# Mutating an antibody Fv against a Roadblock/LAMTOR2 domain protein

The surface covered by this antibody Fv combined a helix near the target's N-terminus, the loop leading into it, and a largely hydrophobic patch involving the C-terminal helix. The target was a Roadblock/LAMTOR2 domain-containing protein from an Anaerolineaceae bacterium. All structures and all gains, losses and ties described here were computed rather than measured.

Target sequence: MEEQNTKSGSHELVQILVEMNQEGGFPISILTDSQGLAIASASSEGFNADKQSAVVAFIQKTAVQVSKQLGFSASEEISLLDADGKHLICRSFKSGGYDLILSVMIPDRSSPYRRVTSAAINKIINVWKNYWK

Starting Fv: VH: QVQLQQSGPELVKPGVSVKISCKASGYTFTSYGIYWVKQRPGQGLEWIGWIFPSSGYTKYNEKFKGKATLTADTSSSTASMQLSSLTSEDSAVYFCARIVRDALDYWGQGTSVTVSS VL: DIVLTQSPASLAVSLGQRATISCRASESLLFIRNNDLNWYQQKPGQPPKLLIYRASNLESGIPARFSGSGSRTDFTLTINPVEADDVATYYCQQVKDEPYTFGSGTKLEIK

Backbone model:
Amino acid sequence: MEEQNTKSGSHELVQILVEMNQEGGFPISILTDSQGLAIASASSEGFNADKQSAVVAFIQKTAVQVSKQLGFSASEEISLLDADGKHLICRSFKSGGYDLILSVMIPDRSSPYRRVTSAAINKIINVWKNYWK
Amino acid sequence: QVQLQQSGPELVKPGVSVKISCKASGYTFTSYGIYWVKQRPGQGLEWIGWIFPSSGYTKYNEKFKGKATLTADTSSSTASMQLSSLTSEDSAVYFCARIVRDALDYWGQGTSVTVSS
Amino acid sequence: DIVLTQSPASLAVSLGQRATISCRASESLLFIRNNDLNWYQQKPGQPPKLLIYRASNLESGIPARFSGSGSRTDFTLTINPVEADDVATYYCQQVKDEPYTFGSGTKLEIK
Repeated sequence: MEEQNTKSGSHELVQILVEMNQEGGFPISILTDSQGLAIASASSEGFNADKQSAVVAFIQKTAVQVSKQLGFSASEEISLLDADGKHLICRSFKSGGYDLILSVMIPDRSSPYRRVTSAAINKIINVWKNYWK
Repeated sequence: QVQLQQSGPELVKPGVSVKISCKASGYTFTSYGIYWVKQRPGQGLEWIGWIFPSSGYTKYNEKFKGKATLTADTSSSTASMQLSSLTSEDSAVYFCARIVRDALDYWGQGTSVTVSS
Repeated sequence: DIVLTQSPASLAVSLGQRATISCRASESLLFIRNNDLNWYQQKPGQPPKLLIYRASNLESGIPARFSGSGSRTDFTLTINPVEADDVATYYCQQVKDEPYTFGSGTKLEIK
């Protein structure tokens, strides 16, 4: 489905994602809730934010089952690294009573992501408390 | 104190291009997005697109893709919109406006474009 | 596209009375806990001026006689009491989904 409803969210959230993508070299990033509702997205040509939101929702549901079966606490980060060195990162965080997920695609596994995505998460938390407290 | 000063009126012939400038003052230009809005006489308002000056990232109303090109020059604190291949349907007043909290809190004074046939 | 239908298209209100302007969206504008609906005032020869953001928040510097209410698809701008300075056209705007759209406008006159 090629809808762009919720991924057009707050302009400030989109700005944070765009700047994060430029700094980190990410062709796509998505902010969702735990149910896969796309809150904001920023993507280059050839990337489908709706498909990635659905994938992130599926990954999070599986992570919940893994945590239940293996006795893990709530997942903070999920990483999928393919044979070609592509890297999908899903980082979970909380703000204002909501469970949120920042996901980024990293086409070169050697590219660092933790500082860039952590800085973006902090900015998202500040925007979130002003909008959805 | 926040001000968006737009360039003056344009009277042009069909088929040419025009560039409307929007110079920002009184705030940090790179911290906020800029919206462009079209208003035809006696008609409502239409969103054309927006730009983040810090990155140059743009989003366009599909209706205006190919018609409008948005740019920003951070050294002069100026956002610009180029309208190409003008027709009588492009005759309107065009506004730039600053985006804060998904609302347009400060607007330029408007630039009248008249395409004479 | 989300269509915003304003009603009435024009109204005439006596000084000191209440004016009520409606904006109805073709889809819910509720995004999480906020309704992504803004109100603007435009006087002839001037740019629009922001009055209300996120359905009910009064912009700084706007008189308290302006208020916004409503949720999801049905929104109201209320002016009470109406003053001579309020002669203008009023527009609602949704910023939930692209393309971002405006209502057709409501012209307020003093009778």

HC and LC denote the antibody's heavy and light chains, each numbered sequentially rather than by an antibody numbering scheme. In the starting model, HC Tyr35, Trp50, Ile99 and Asp102 and LC Tyr100 surrounded target His11. HC CDR2 lay along the same helix, from target Val14 to Glu19, while LC CDR1 met target Ile39, Tyr98, Trp128 and Trp132. Each variant was made from, and compared with, the best design so far, called the template.

## HC Ser31Gly + LC Arg54Leu

This variant ranked lower than the starting Fv. HC Ser31 had only grazed target Gln15, whereas LC Arg54 had hydrogen-bonded to the backbone of target Asn130, which a leucine side chain cannot do. The variant could not be placed reliably on the target, so its contacts were unknown, and neither mutation could be blamed individually.

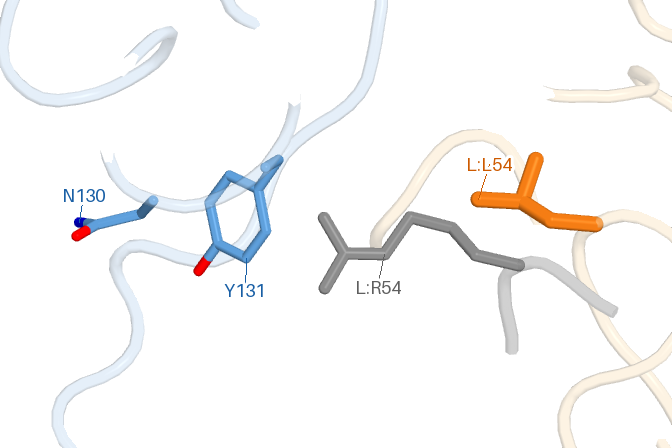
LC Arg54Leu is shown near target Asn130 and Tyr131, with the old side chain gray, the new one orange and target residues blue. Throughout, dashed lines are the polar contacts of just the one model drawn; the text counts only contacts that most of the models share.

## LC Asp36Lys

This mutation was predicted to be beneficial. The aspartate had made no persistent contact, and the longer lysine just reached target Ser10 and Tyr131. The Fv shifted, losing the hydrogen bond from LC Asn34 to the target Tyr131 backbone and the contact of LC Tyr100 with target His11, while HC Asp102 came near the like-charged target Glu12. These changes did not readily explain the gain, although a positive charge may have suited a region with acidic residues on both partners. The variant became the template.

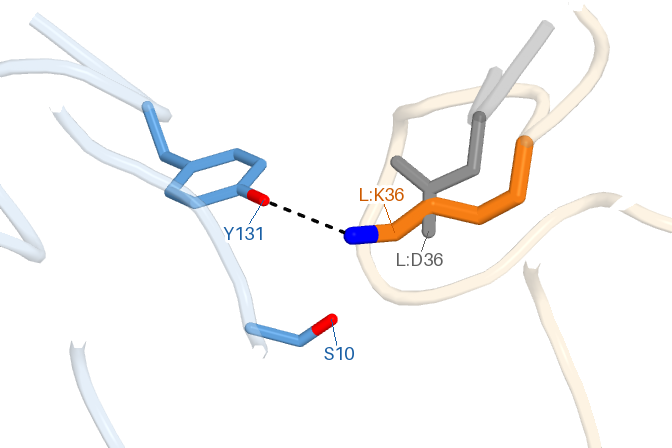
LC Asp36Lys is shown with target Ser10 and Tyr131.

## HC Tyr57Lys + LC Ile32Met

The pair came out behind in the prediction. HC Lys57 still lay against target Val18, as the tyrosine had. LC Met32 kept the isoleucine's contacts with target Ile39, Tyr98 and Trp128, but lost both the packing and the backbone hydrogen bond with target Trp132. A branched, less flexible side chain may have fitted this aromatic patch better, though the lysine and an accompanying shift in pose could also have been responsible.

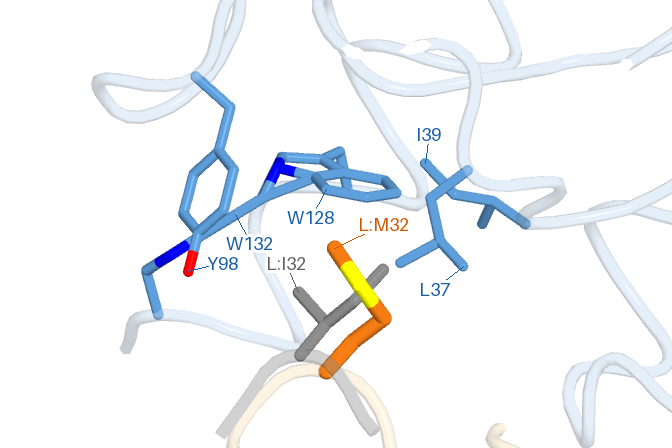
LC Ile32Met is shown with target Leu37, Ile39, Tyr98, Trp128 and Trp132.

## HC Ser55Val

This mutation was predicted to be neutral. The serine in CDR2 had lightly brushed target Val18 and Gln22, and the bulkier valine rested against target Glu19 and Gln22. As the pose adjusted, the HC gained hydrogen bonds to target Glu12, Gln15 and Glu19 but gave up contacts with Gly9, Ser10 and Val14. The gains and losses apparently balanced, and the template was unchanged.

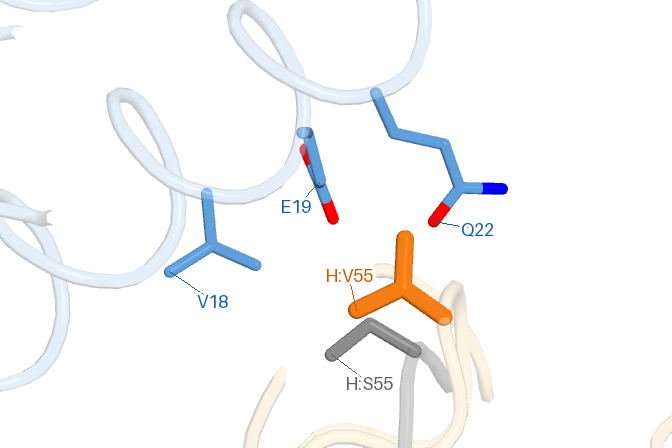
HC Ser55Val is shown with target Val18, Glu19 and Gln22.

## HC Ser31Leu + LC Lys36Tyr + LC Tyr100Thr

Predicted binding was much weaker for this variant. The original residues had made only marginal contacts: HC Ser31 with target Gln15, LC Lys36 with target Ser10 and Tyr131, and LC Tyr100 with target His11. No dependable model of the new complex emerged. Reshaping the rim of the site or removing the lysine's charge might have mattered, but the mutations could not be separated.

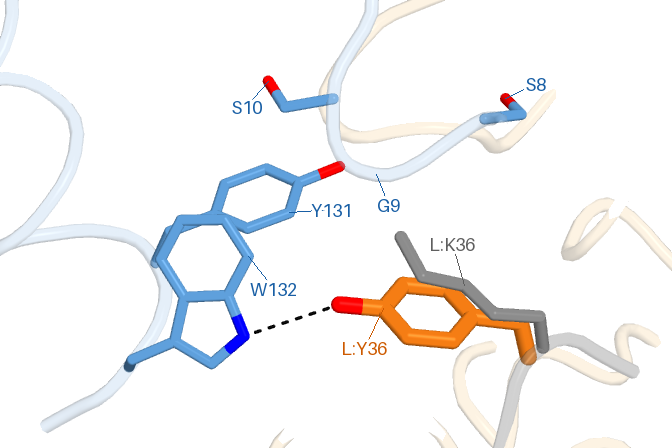
LC Lys36Tyr is shown with target Ser8, Gly9, Ser10, Tyr131 and Trp132.

## HC Asp102Ser + LC Phe31Val + LC Ile32Met

This combination was computed to be strongly unfavorable. HC Asp102 in CDR3 had hydrogen-bonded to the backbone and side chains of target Ser10 and His11, and to Tyr131. A carboxylate is well suited to the exposed backbone NH groups at the start of a helix, and serine is shorter and uncharged. LC Phe31 had covered target Leu37 and Ile39, beside the contacts of LC Ile32. Polar and hydrophobic anchors were thus altered together, which plausibly explained why the variant found no convincing position on the target.

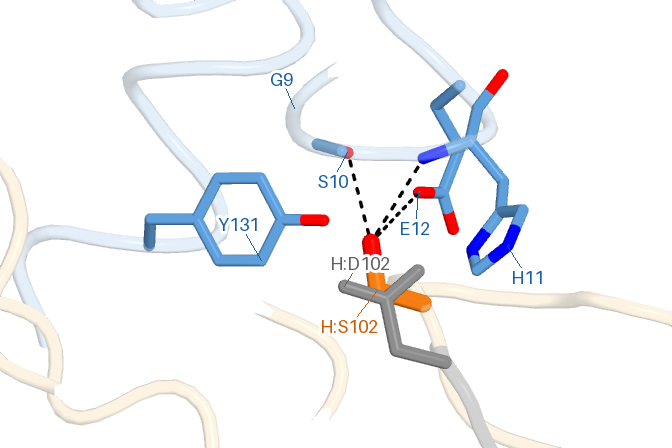
HC Asp102Ser is shown with target Gly9, Ser10, His11, Glu12 and Tyr131.

## HC Ser54Lys + HC Arg101Asn

These mutations together ranked higher than the template. HC Lys54 exchanged the serine's hydrogen bond to target Gln15 for packing and a salt bridge with target Glu19. HC Arg101 had sat near the like-charged target Lys7, whereas the neutral asparagine hydrogen-bonded to target Ser8 and, through its backbone, to Glu12. Both mutations appeared to improve the match of charges, although their shares of the gain were unknown. Both were carried forward in the new template.

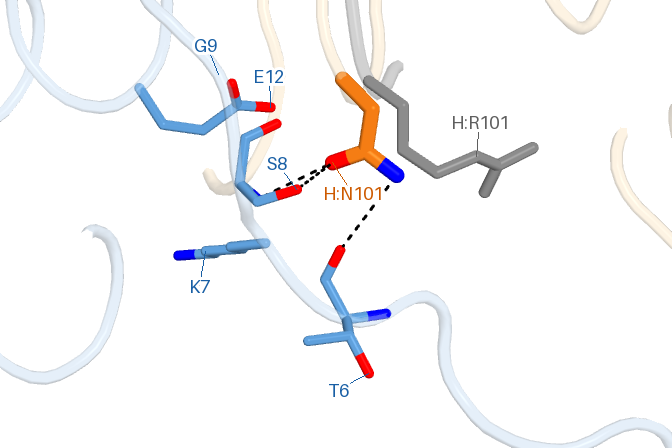
HC Arg101Asn is shown with target Thr6, Lys7, Ser8, Gly9 and Glu12.

## HC Ile99Phe

This single mutation was predicted to be highly deleterious. The isoleucine in CDR3 had pressed against target His11 at the center of the site. The larger, rigid ring may have crowded the histidine and its neighbors, but the model was too uncertain to show how.

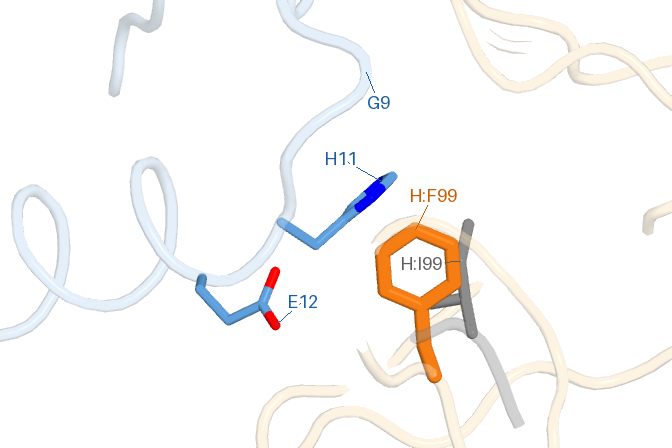
HC Ile99Phe is shown with target Gly9, His11 and Glu12.

## LC Arg33Tyr

The tyrosine variant ranked lower. Its ring lay against target Tyr98, which the arginine had scarcely reached. However, the Fv moved, and although HC Asp102 gained a hydrogen bond to target Tyr131, it left target Gly9, and HC Asn101 lost hydrogen bonds to target Ser8. Closer aromatic packing in one loop seemed to have come at the expense of another.

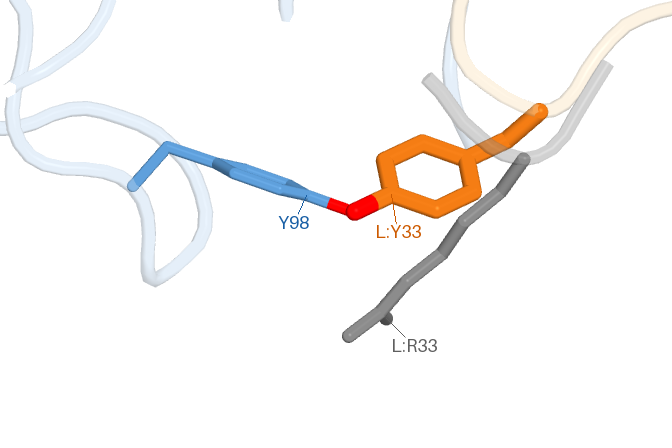
LC Arg33Tyr is shown with target Tyr98.

## HC Asn101Gly

Removing this side chain made essentially no difference in the prediction. The contacts with target Ser8 disappeared, but the backbone hydrogen bond to target Glu12 survived. Meanwhile, target Lys7 gained packing with LC Tyr53 and a salt bridge with LC Glu59. Either these compensated, or the asparagine had contributed little beyond displacing arginine. The template kept Asn101.

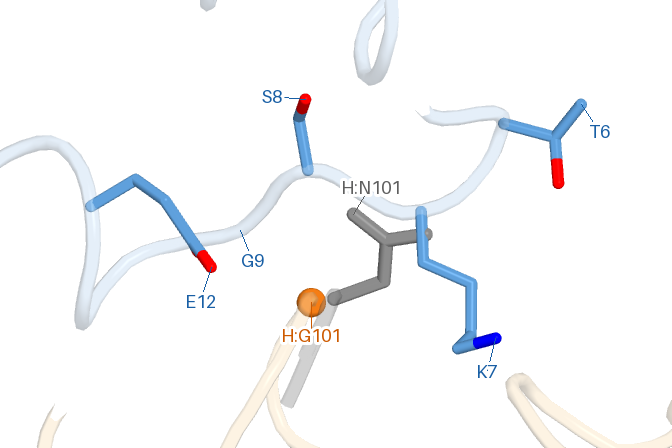
HC Asn101Gly is shown with target Thr6, Lys7, Ser8, Gly9 and Glu12.

## HC Lys54Leu

Predicted binding was weaker with leucine. It still contacted target Glu19 but could not form the salt bridge, and HC Tyr57 lost contact with target Val14. Because the mutation was made alone, it suggested that a positive charge served better than a purely hydrophobic group beside this glutamate.

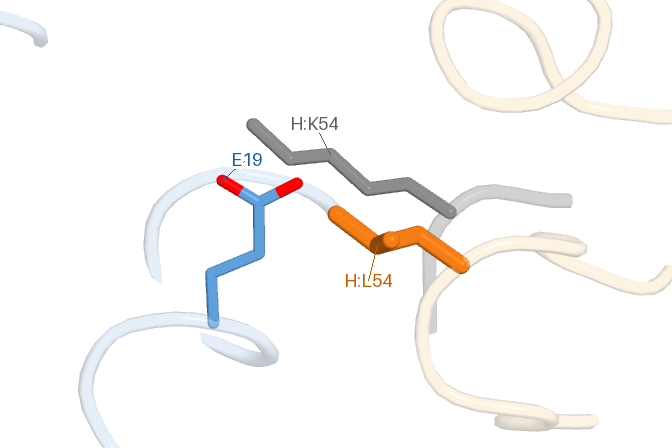
HC Lys54Leu is shown with target Glu19.

## HC Asp102Leu + HC Tyr106Gln + LC Asn34His

This variant came out far behind in the prediction and had no trustworthy binding geometry. HC Tyr106 had only skimmed target Glu2, and LC Asn34 had been similarly peripheral to target Tyr131 and Trp132. Leucine at HC 102, by contrast, removed the carboxylate that hydrogen-bonded to target Ser10 and His11. That loss was the likeliest cause and echoed the Asp102Ser variant, although neither replacement was tested alone.

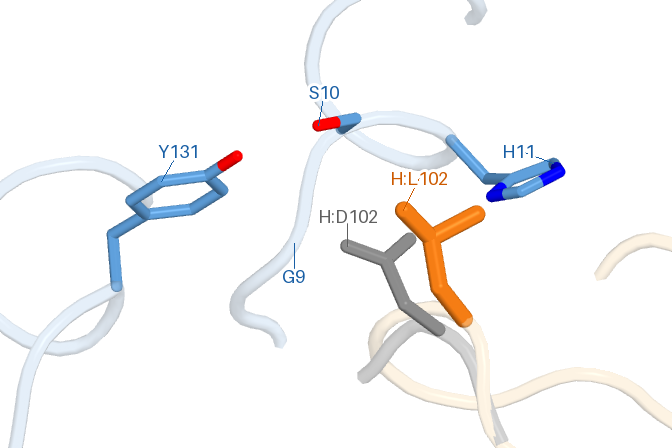
HC Asp102Leu is shown with target Gly9, Ser10, His11 and Tyr131, with the variant overlaid on the template's pose.

## HC Trp50Leu + HC Ser55Val + LC Asn34Leu

This combination was computed to be favorable. HC Leu50 retained only a slight contact with target His11, where the tryptophan had covered both His11 and Val14. HC Val55 again met target Glu19 and Gln22, and LC Leu34 settled against target Tyr131 and Trp132, whose rings suit a nonpolar partner.

In the shifted pose, LC Val95 reached target His11, LC Ile32 reached target Leu37, and the HC Ser31 backbone hydrogen-bonded to target Gln15. The HC Lys54 salt bridge and hydrogen bonds from HC Asn101 to target Ser8 were lost. Since Ser55Val had been neutral on an earlier template, the gain probably involved one or both leucines. All three mutations entered the template.

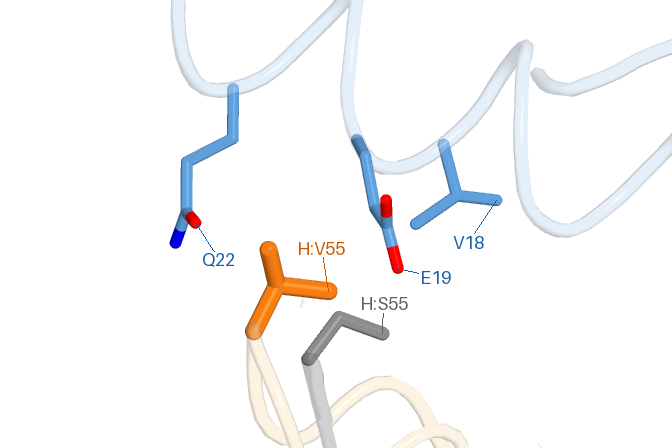
HC Ser55Val is shown with target Val18, Glu19 and Gln22.

## HC Ile99Phe + LC Lys36Leu + LC Tyr100Leu

This variant was predicted to be deleterious. LC Lys36 had by then been hydrogen-bonding to target Ser10 and the Gly9 backbone, and LC Tyr100 to the target Ser8 backbone. The leucines offered only nonpolar contacts, with target Gly9 and His11 respectively. HC Phe99 touched target His11, but HC Asp102 lost its hydrogen bonds to that residue. New HC contacts with target Thr6 apparently did not compensate. The result fitted the earlier penalty for Phe99 without isolating any mutation.

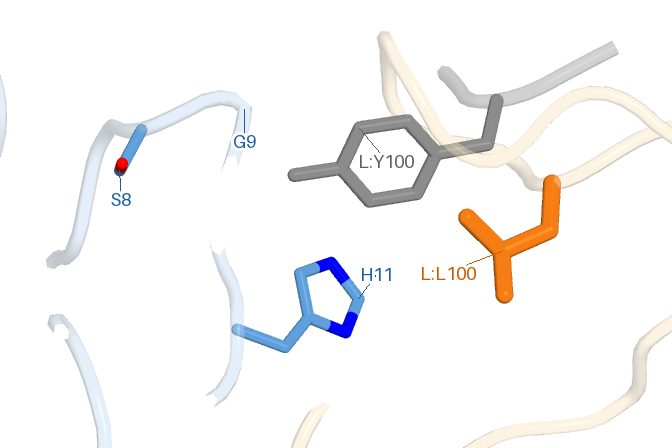
LC Tyr100Leu is shown with target Ser8, Gly9 and His11.

## HC Ile34Met + HC Ala103Ser

The pair ranked level with the template and was not adopted. Neither position engaged the target consistently before or after mutation, and the only addition was a contact between LC Phe31 and target Gly9. These modest changes outside the contact surface appeared to be tolerated.

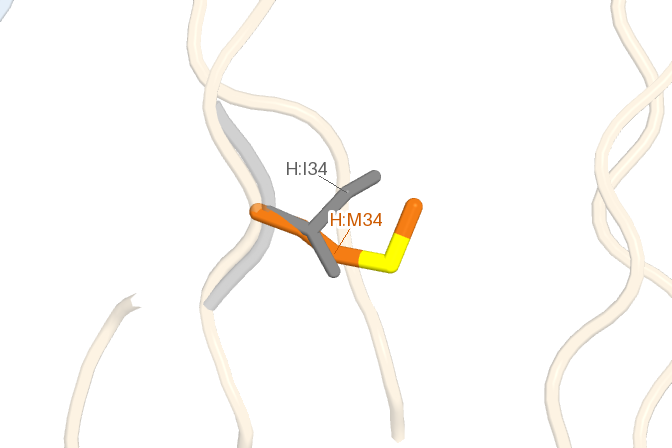
HC Ile34Met is shown, with no target residue close enough to be drawn.

## LC Phe31Leu

This mutation was computed to be unfavorable. The leucine touched target Leu37 and Trp132 as well as Ile39, the phenylalanine's partner, and the HC Lys54 salt bridge returned. Yet the altered pose separated LC Val95 from target His11 and HC Val55 from target Glu19. The contacts gave no clear explanation, though the aromatic ring may have helped to orient the Fv.

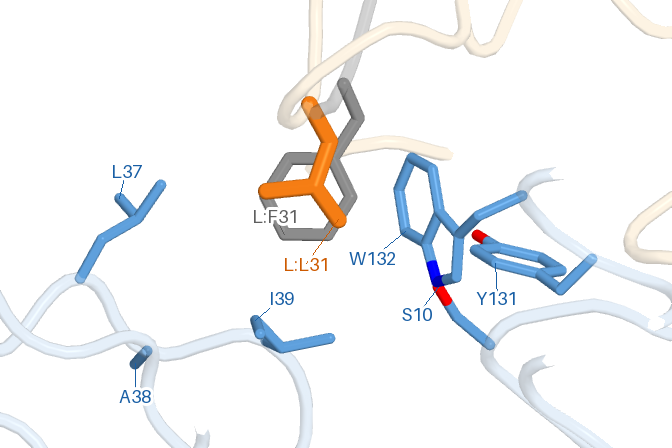
LC Phe31Leu is shown with target Ser10, Leu37, Ala38, Ile39, Tyr131 and Trp132.

## The resulting design

The best design carried HC Trp50Leu + Ser54Lys + Ser55Val + Arg101Asn and LC Asn34Leu + Asp36Lys. It ranked far higher than the starting Fv, and its interface was predicted with moderate confidence.

Final Fv: VH: QVQLQQSGPELVKPGVSVKISCKASGYTFTSYGIYWVKQRPGQGLEWIGLIFPKVGYTKYNEKFKGKATLTADTSSSTASMQLSSLTSEDSAVYFCARIVNDALDYWGQGTSVTVSS VL: DIVLTQSPASLAVSLGQRATISCRASESLLFIRLNKLNWYQQKPGQPPKLLIYRASNLESGIPARFSGSGSRTDFTLTINPVEADDVATYYCQQVKDEPYTFGSGTKLEIK

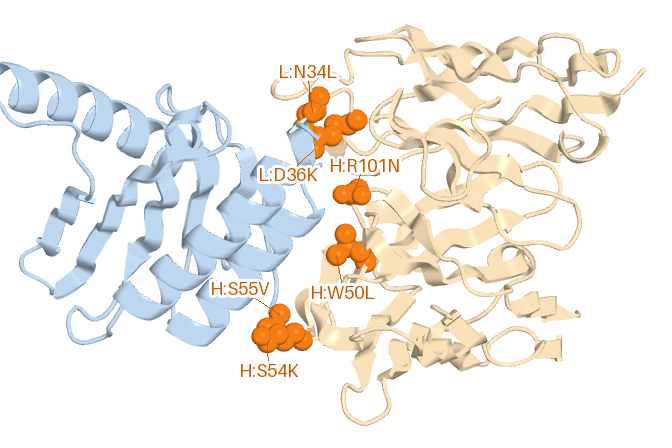
The final complex is shown with the target pale blue, the Fv pale orange and the side chains that differ from the start as orange spheres.

## What the predictions favored on this target

Target His11 was the hub, enclosed by HC Tyr35, Phe52, Ile99 and Asp102 and LC Val95 and Tyr100. The predictions favored isoleucine over phenylalanine at HC 99 and, on evidence from combined mutations, aspartate at HC 102. The neighboring target loop appeared to suit hydrogen-bonding side chains, notably LC Lys36 and Tyr100. HC 101 accepted asparagine or glycine, both of which avoided a positive charge near target Lys7. Beside target Glu19, lysine was preferred to leucine at HC 54, although its salt bridge did not persist in every pose.

The patch formed by target Leu37, Ile39, Tyr98, Trp128, Tyr131 and Trp132 was best matched by nonpolar LC Phe31, Ile32 and Leu34. The predictions argued against extra bulk at HC 99, against trading polar groups around target Ser8 to His11 for hydrophobic ones, and against mutations such as LC Arg33Tyr and Phe31Leu, which added local packing but shifted the rest of the interface.